# Antibody substitutions against holo-ACP synthase

The target is holo-ACP synthase from Mycoplasmatota: MIGIDITKLSRFKNKTDAFLKKVLHPNELVLYNQLNNDEKIKFLATRWVIKEAIFKANNQKSSFSKLNIVKNKLKYWLIDNNEIIDHRFQISTSNDGDFVVAVVYLIDRR

Starting antibody Fv, numbered sequentially along each chain: VH: QVQLVESGGGLIQPGGSLRLSCAASGFTFSSYIMSWVRQAPGKGLEWVSVIYRSGNTLYADSVKGRFTISRDNSKNTLYLQMNSLRAEDTAVYYCARELLPLSPLDYWGQGTLVTVSS VL: QSALTQPPSASGSPGQSVTISCTGTSSDTENYGYVSWYQQHPGKAPKLMIYEDTKRPSGVPDRFSGSKSGNTASLTVSGLQAEDEADYYCSSFDLEKMVYVFGGGTKLTVL

None of these antibodies has been made or assayed, so all structures and binding effects are computed predictions.

## Heavy-chain arginine 53 to lysine and leucine 102 to proline

Problem: How does this pair compare with the starting design, the initial reference?

Solution: Predicted affinity falls sharply, and the complex cannot be modelled reliably. In the reference, CDR-H2 Arg53 hydrogen-bonds to target Asn27 and forms a salt bridge with Glu83, while CDR-H3 Leu102 rests against target Val70, Asn72 and Ile85. Lysine offers fewer hydrogen-bond donors and proline constrains the loop; either could be responsible.

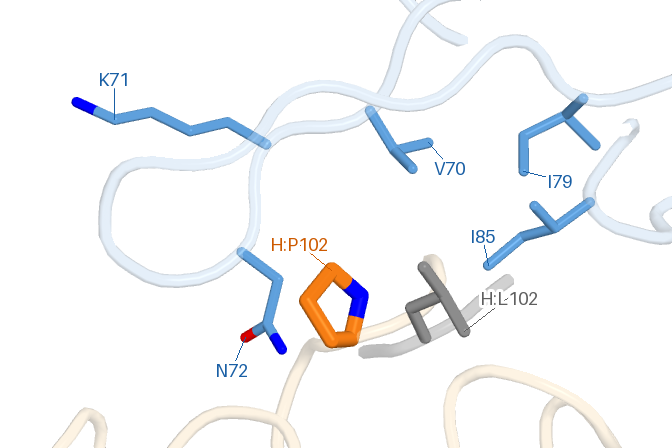
Heavy-chain leucine 102 to proline near target Val70, Asn72 and Ile85, with the old side chain gray, the new one orange and target residues blue. Each close-up shows one of several predicted models, with close polar atoms joined by dashes; some don't hold up in repeat predictions, and the text doesn't count them.

## Light-chain tyrosine 34 to aspartate and leucine 95 to tyrosine

Problem: What follows from these substitutions in CDR-L1 and CDR-L3?

Solution: They are predicted to weaken binding greatly, leaving no trustworthy pose. Tyr34 normally lies against target Asn72 and Lys73, and Leu95 against target Trp77 and Ile85. A ring at 95 may crowd that hydrophobic patch, but the two effects cannot be separated here.

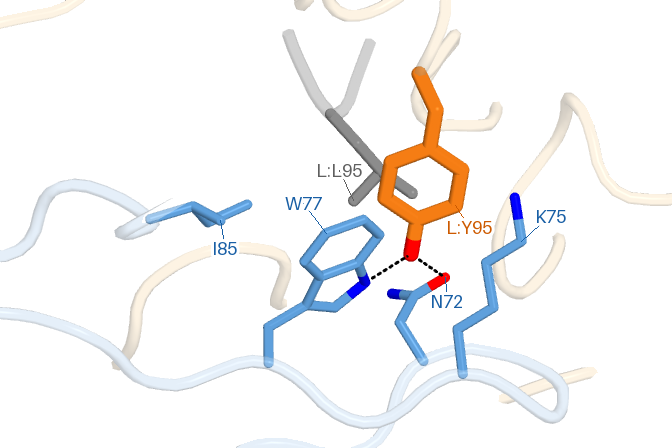
Light-chain leucine 95 to tyrosine near target Trp77 and Ile85.

## Light-chain threonine 29 to serine and tyrosine 34 to valine

Problem: How do two smaller CDR-L1 side chains fare?

Solution: Predicted binding is reduced, and the binding mode is uncertain. Thr29 and Tyr34 make backbone hydrogen bonds with target Lys73 and Asn72, respectively. These do not require particular side chains, so the cost may lie in packing or loop shape.

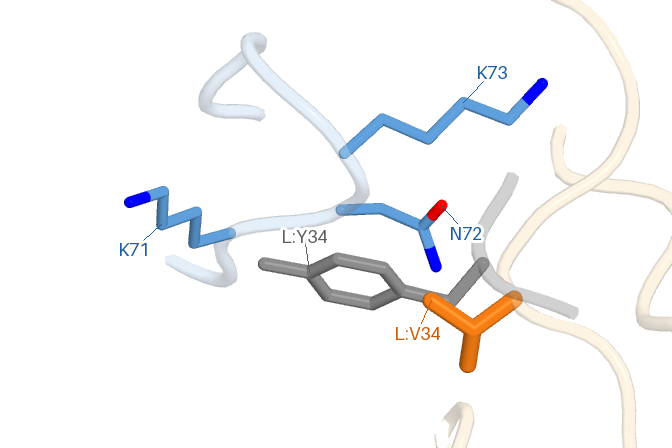
Light-chain tyrosine 34 to valine beside target Lys71, Asn72 and Lys73.

## Light-chain glutamate 96 to asparagine and methionine 98 to tyrosine

Problem: What does this CDR-L3 pair do?

Solution: Predicted affinity rises, and the design becomes the reference. Glu96 only grazes target His87, and Asn96 has no lasting contact. Met98 packs against target Ile84 and Ile85; Tyr98 keeps the Ile85 contact and adds a hydrogen bond to its backbone. That bond could explain the gain, though neither substitution appears alone.

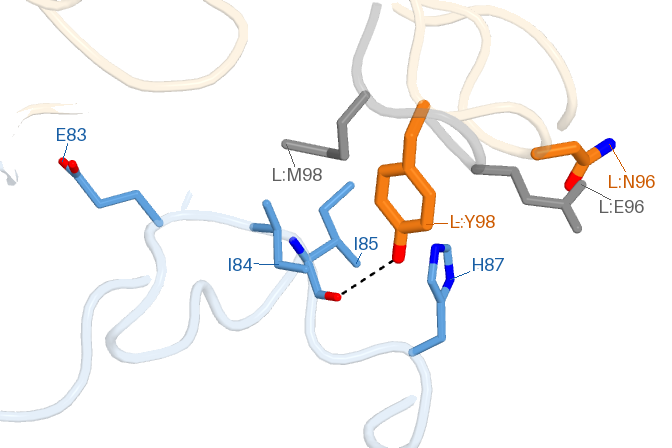
Light-chain methionine 98 to tyrosine and glutamate 96 to asparagine near target Ile84, Ile85 and His87.

## Heavy-chain isoleucine 33 to tyrosine and light-chain glutamate 30 to tyrosine

Problem: What is the effect of a new tyrosine in each chain?

Solution: The design is far inferior by the score and has no dependable pose. In the reference, Ile33 merely brushes target Glu83 and Glu30 has no consistent partner, so lost contacts do not explain the result. Added bulk might.

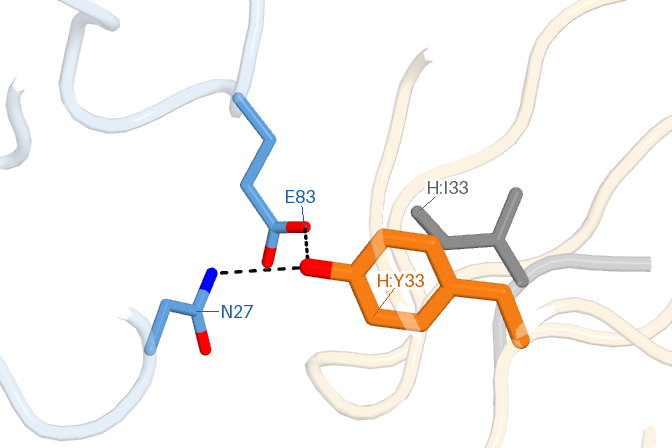
Heavy-chain isoleucine 33 to tyrosine near target Asn27 and Glu83.

## Light-chain tyrosine 34 to lysine

Problem: How does a positive charge here affect the design?

Solution: It is predicted to be very harmful, and no reliable complex emerges. Tyr34 sits against target Asn72 and Lys73, with target Lys71 nearby. Another lysine probably meets repulsion from this positive stretch.

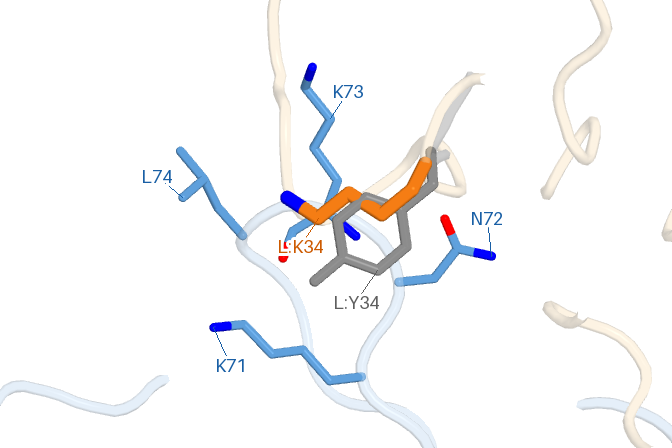
Light-chain tyrosine 34 to lysine, laid onto the reference pose beside target Lys71, Asn72 and Lys73.

## Heavy-chain leucine 102 to phenylalanine and light-chain glycine 33 to asparagine

Problem: What happens when both residues grow?

Solution: Predicted binding is essentially unchanged, so the reference stays. Phe102 retains leucine's contacts with target Asn72 and Ile85 and also reaches Val70, suggesting room for a ring. Asn33, like glycine, only skims target Lys73. Light-chain Tyr34 loses its backbone hydrogen bond with target Asn72, perhaps offsetting the extra packing.

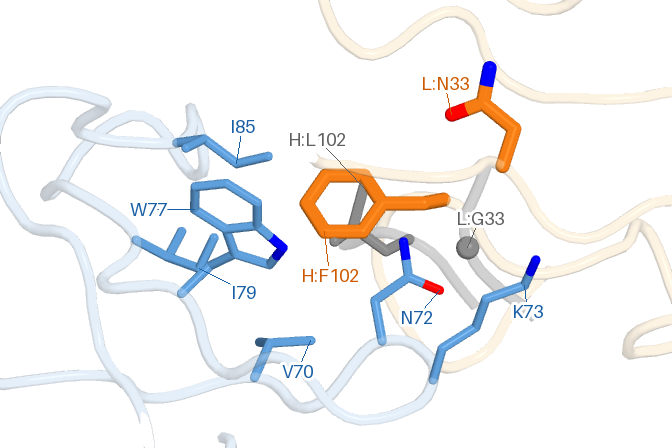
Heavy-chain leucine 102 to phenylalanine and light-chain glycine 33 to asparagine near target Val70, Asn72, Lys73 and Ile85.

## Light-chain tyrosine 32 to isoleucine and tyrosine 34 to leucine

Problem: How do aliphatic side chains compare with these two rings?

Solution: The pair is predicted to be harmless but brings no clear gain, and the reference stands. Leu34 gives up tyrosine's packing and backbone hydrogen bond, only grazing target Lys71 and Asn72. However, Ile32 and light-chain Asn31 gain backbone hydrogen bonds with target Lys73, which may compensate.

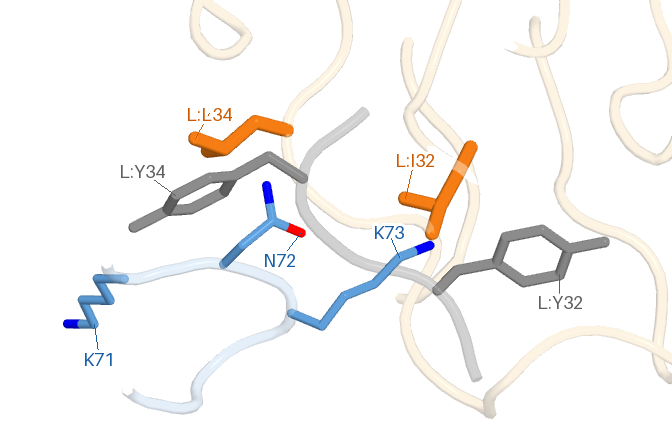
Light-chain tyrosine 32 to isoleucine and tyrosine 34 to leucine beside target Lys71, Asn72 and Lys73.

## Light-chain glycine 33 to proline and tyrosine 34 to histidine

Problem: What comes of changing these neighbors together?

Solution: Predicted affinity falls steeply, with no credible pose. Gly33 lies at the fringe of target Asn72 and Lys73, which Tyr34 contacts directly. Proline forbids many backbone angles open to glycine and may distort the loop, although histidine could share the blame.

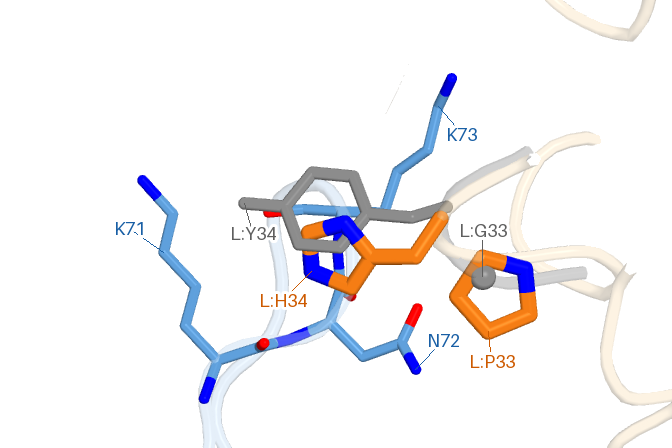
Light-chain glycine 33 to proline and tyrosine 34 to histidine, laid onto the reference pose near target Asn72 and Lys73.

## Heavy-chain leucine 99 to proline and light-chain tyrosine 98 to glutamine

Problem: How does this pair in CDR-H3 and CDR-L3 perform?

Solution: It is superior by the score and is carried forward as the reference. Pro99 forfeits only a faint contact with target Val30. Gln98 preserves tyrosine's packing and hydrogen bond at target Ile85, while adding packing against Ile84 and a hydrogen bond to His87. A flexible amide seems suited to this site, but proline may also contribute by stiffening its loop.

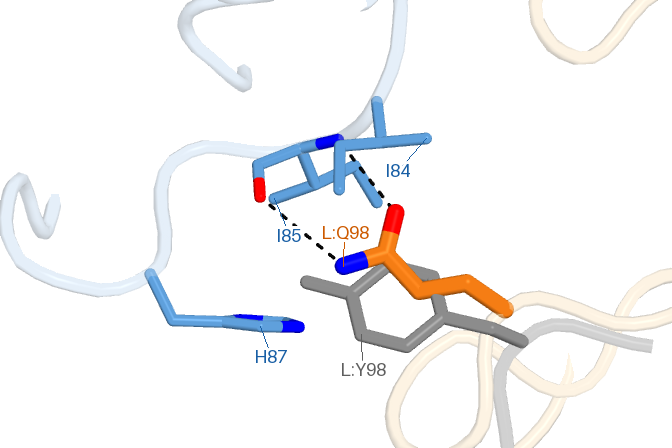
Light-chain tyrosine 98 to glutamine beside target Ile84, Ile85 and His87.

## Light-chain tyrosine 34 to aspartate

Problem: What does this substitution do alone, in the current reference?

Solution: Predicted binding is improved, making this the new reference. Asp34 keeps the hydrogen bonds with target Asn72 and the Lys73 backbone, though it no longer packs against Lys73. Heavy-chain Leu102 gains a backbone hydrogen bond with target Asn72, and heavy-chain Leu58 meets target Ile84.

No salt bridge to Asp34 appears, but its charge plausibly complements the nearby target lysines, consistent with lysine's poor result here. This casts suspicion on Tyr95 in the earlier aspartate design, although the backgrounds differ.

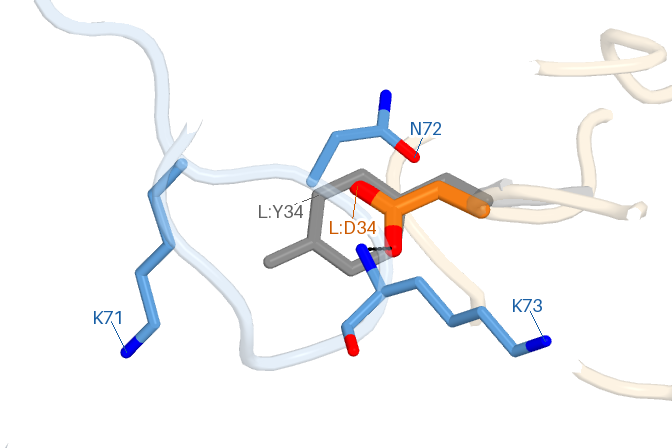
Light-chain tyrosine 34 to aspartate beside target Lys71, Asn72 and Lys73.

## Heavy-chain arginine 53 to isoleucine and proline 101 to asparagine

Problem: How does the design respond to these two substitutions?

Solution: Predicted binding is greatly reduced, and the antibody cannot be placed with confidence. Isoleucine cannot reproduce Arg53's salt bridge with target Glu83 or its hydrogen bond to Asn27. Asparagine also replaces a rigid ring that packs against target Ile79 and Glu83. Either loss could matter.

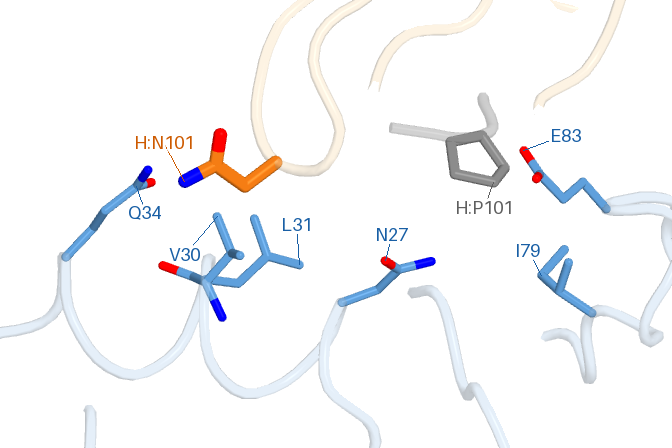
Heavy-chain proline 101 to asparagine, laid onto the reference pose near target Ile79 and Glu83.

## Light-chain glycine 33 to leucine

Problem: What does a hydrophobic side chain do at this position?

Solution: It is predicted to weaken binding substantially. Leu33 packs against target Asn72, Lys73 and Trp77, far more contact than glycine makes. Yet the heavy chain loses Leu58's contact with target Ile84, Pro101's with Glu83, and Leu102's hydrogen bond with Asn72. Leucine may act as a wedge that shifts the interface, something the smaller asparagine apparently does less.

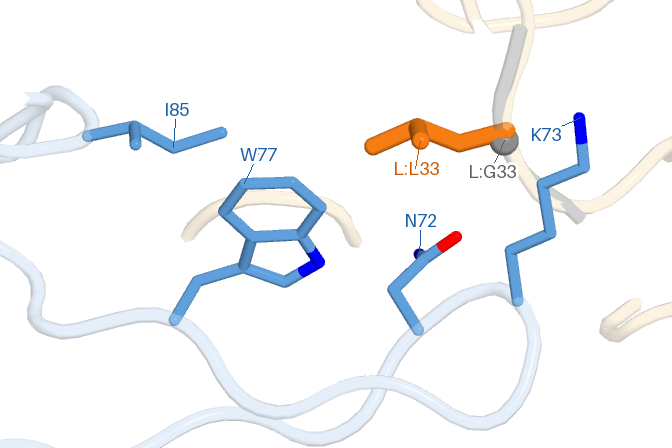
Light-chain glycine 33 to leucine near target Asn72, Lys73 and Trp77.

## Heavy-chain serine 54 to asparagine

Problem: How does another polar residue fare here in CDR-H2?

Solution: The design is inferior by the score. Ser54 makes a backbone hydrogen bond with target Glu83, whereas Asn54 bonds to the backbone of target Asn81. The exchange suggests that the Glu83 interaction is worth more.

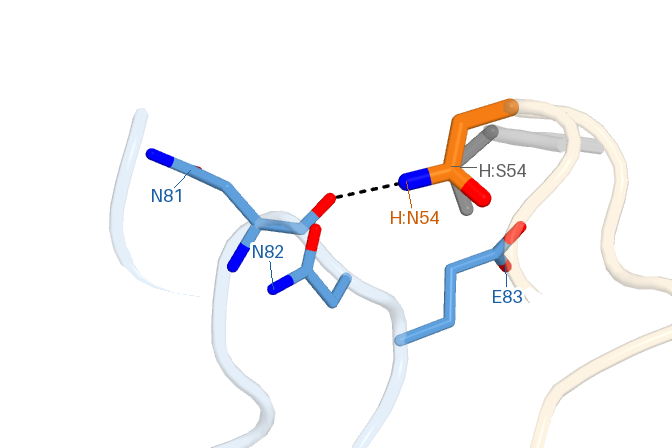
Heavy-chain serine 54 to asparagine beside target Asn81, Asn82 and Glu83.

## Heavy-chain arginine 53 to tyrosine and light-chain tyrosine 32 to tryptophan

Problem: What results from these aromatic substitutions?

Solution: The pair is predicted to be strongly harmful, and the pose is unresolved. Tyr53 lacks the charge that pairs Arg53 with target Glu83, while Tyr32 has only a marginal contact with target Lys73 to lose. Arginine's removal is the likelier cause, though tryptophan's bulk cannot be excluded.

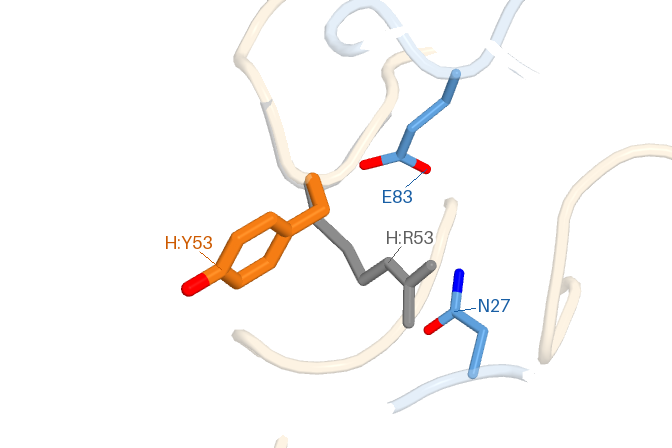
Heavy-chain arginine 53 to tyrosine, laid onto the reference pose near target Asn27 and Glu83.

## The best design and what the target wants

The best design carries heavy-chain leucine 99 to proline and light-chain tyrosine 34 to aspartate, glutamate 96 to asparagine and methionine 98 to glutamine. It is far superior to the start by the score, with moderate confidence in its modelled interface.

Its sequence: VH: QVQLVESGGGLIQPGGSLRLSCAASGFTFSSYIMSWVRQAPGKGLEWVSVIYRSGNTLYADSVKGRFTISRDNSKNTLYLQMNSLRAEDTAVYYCAREPLPLSPLDYWGQGTLVTVSS VL: QSALTQPPSASGSPGQSVTISCTGTSSDTENYGDVSWYQQHPGKAPKLMIYEDTKRPSGVPDRFSGSKSGNTASLTVSGLQAEDEADYYCSSFDLNKQVYVFGGGTKLTVL

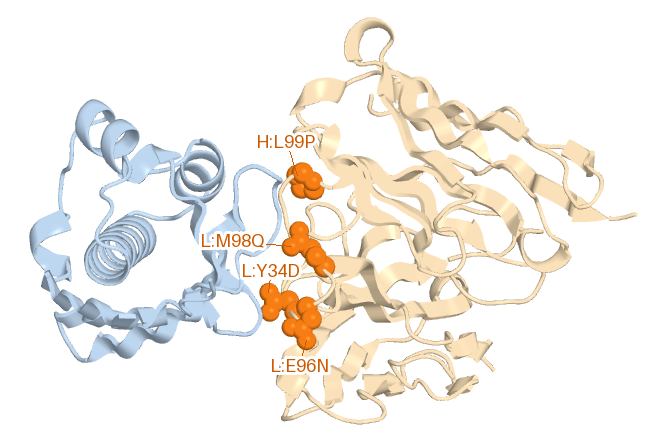
The whole final complex, with the target pale blue, the antibody pale orange and side chains that differ from the start as orange spheres.

Around target Glu83 and Asn27, the predictions favor heavy-chain Arg53 and a small Ser54. Every design replacing that arginine fares much worse, although each carries a second substitution.

Against target Val70, Ile79, Trp77 and Ile85, they favor nonpolar packing from heavy-chain Pro101 and Leu102 and light-chain Leu95, with phenylalanine apparently tolerated at 102. Light-chain Gln98 suits the adjoining stretch, packing against target Ile84 and hydrogen-bonding to the Glu83 and Ile85 backbone.

Along target Lys71 to Lys75, they favor backbone hydrogen bonds and acidic side chains: light-chain Asp34, and Glu30, which forms a salt bridge with target Lys75 in the best design. The clearest things to avoid are lysine at light-chain 34, leucine in place of light-chain Gly33 and asparagine at heavy-chain 54.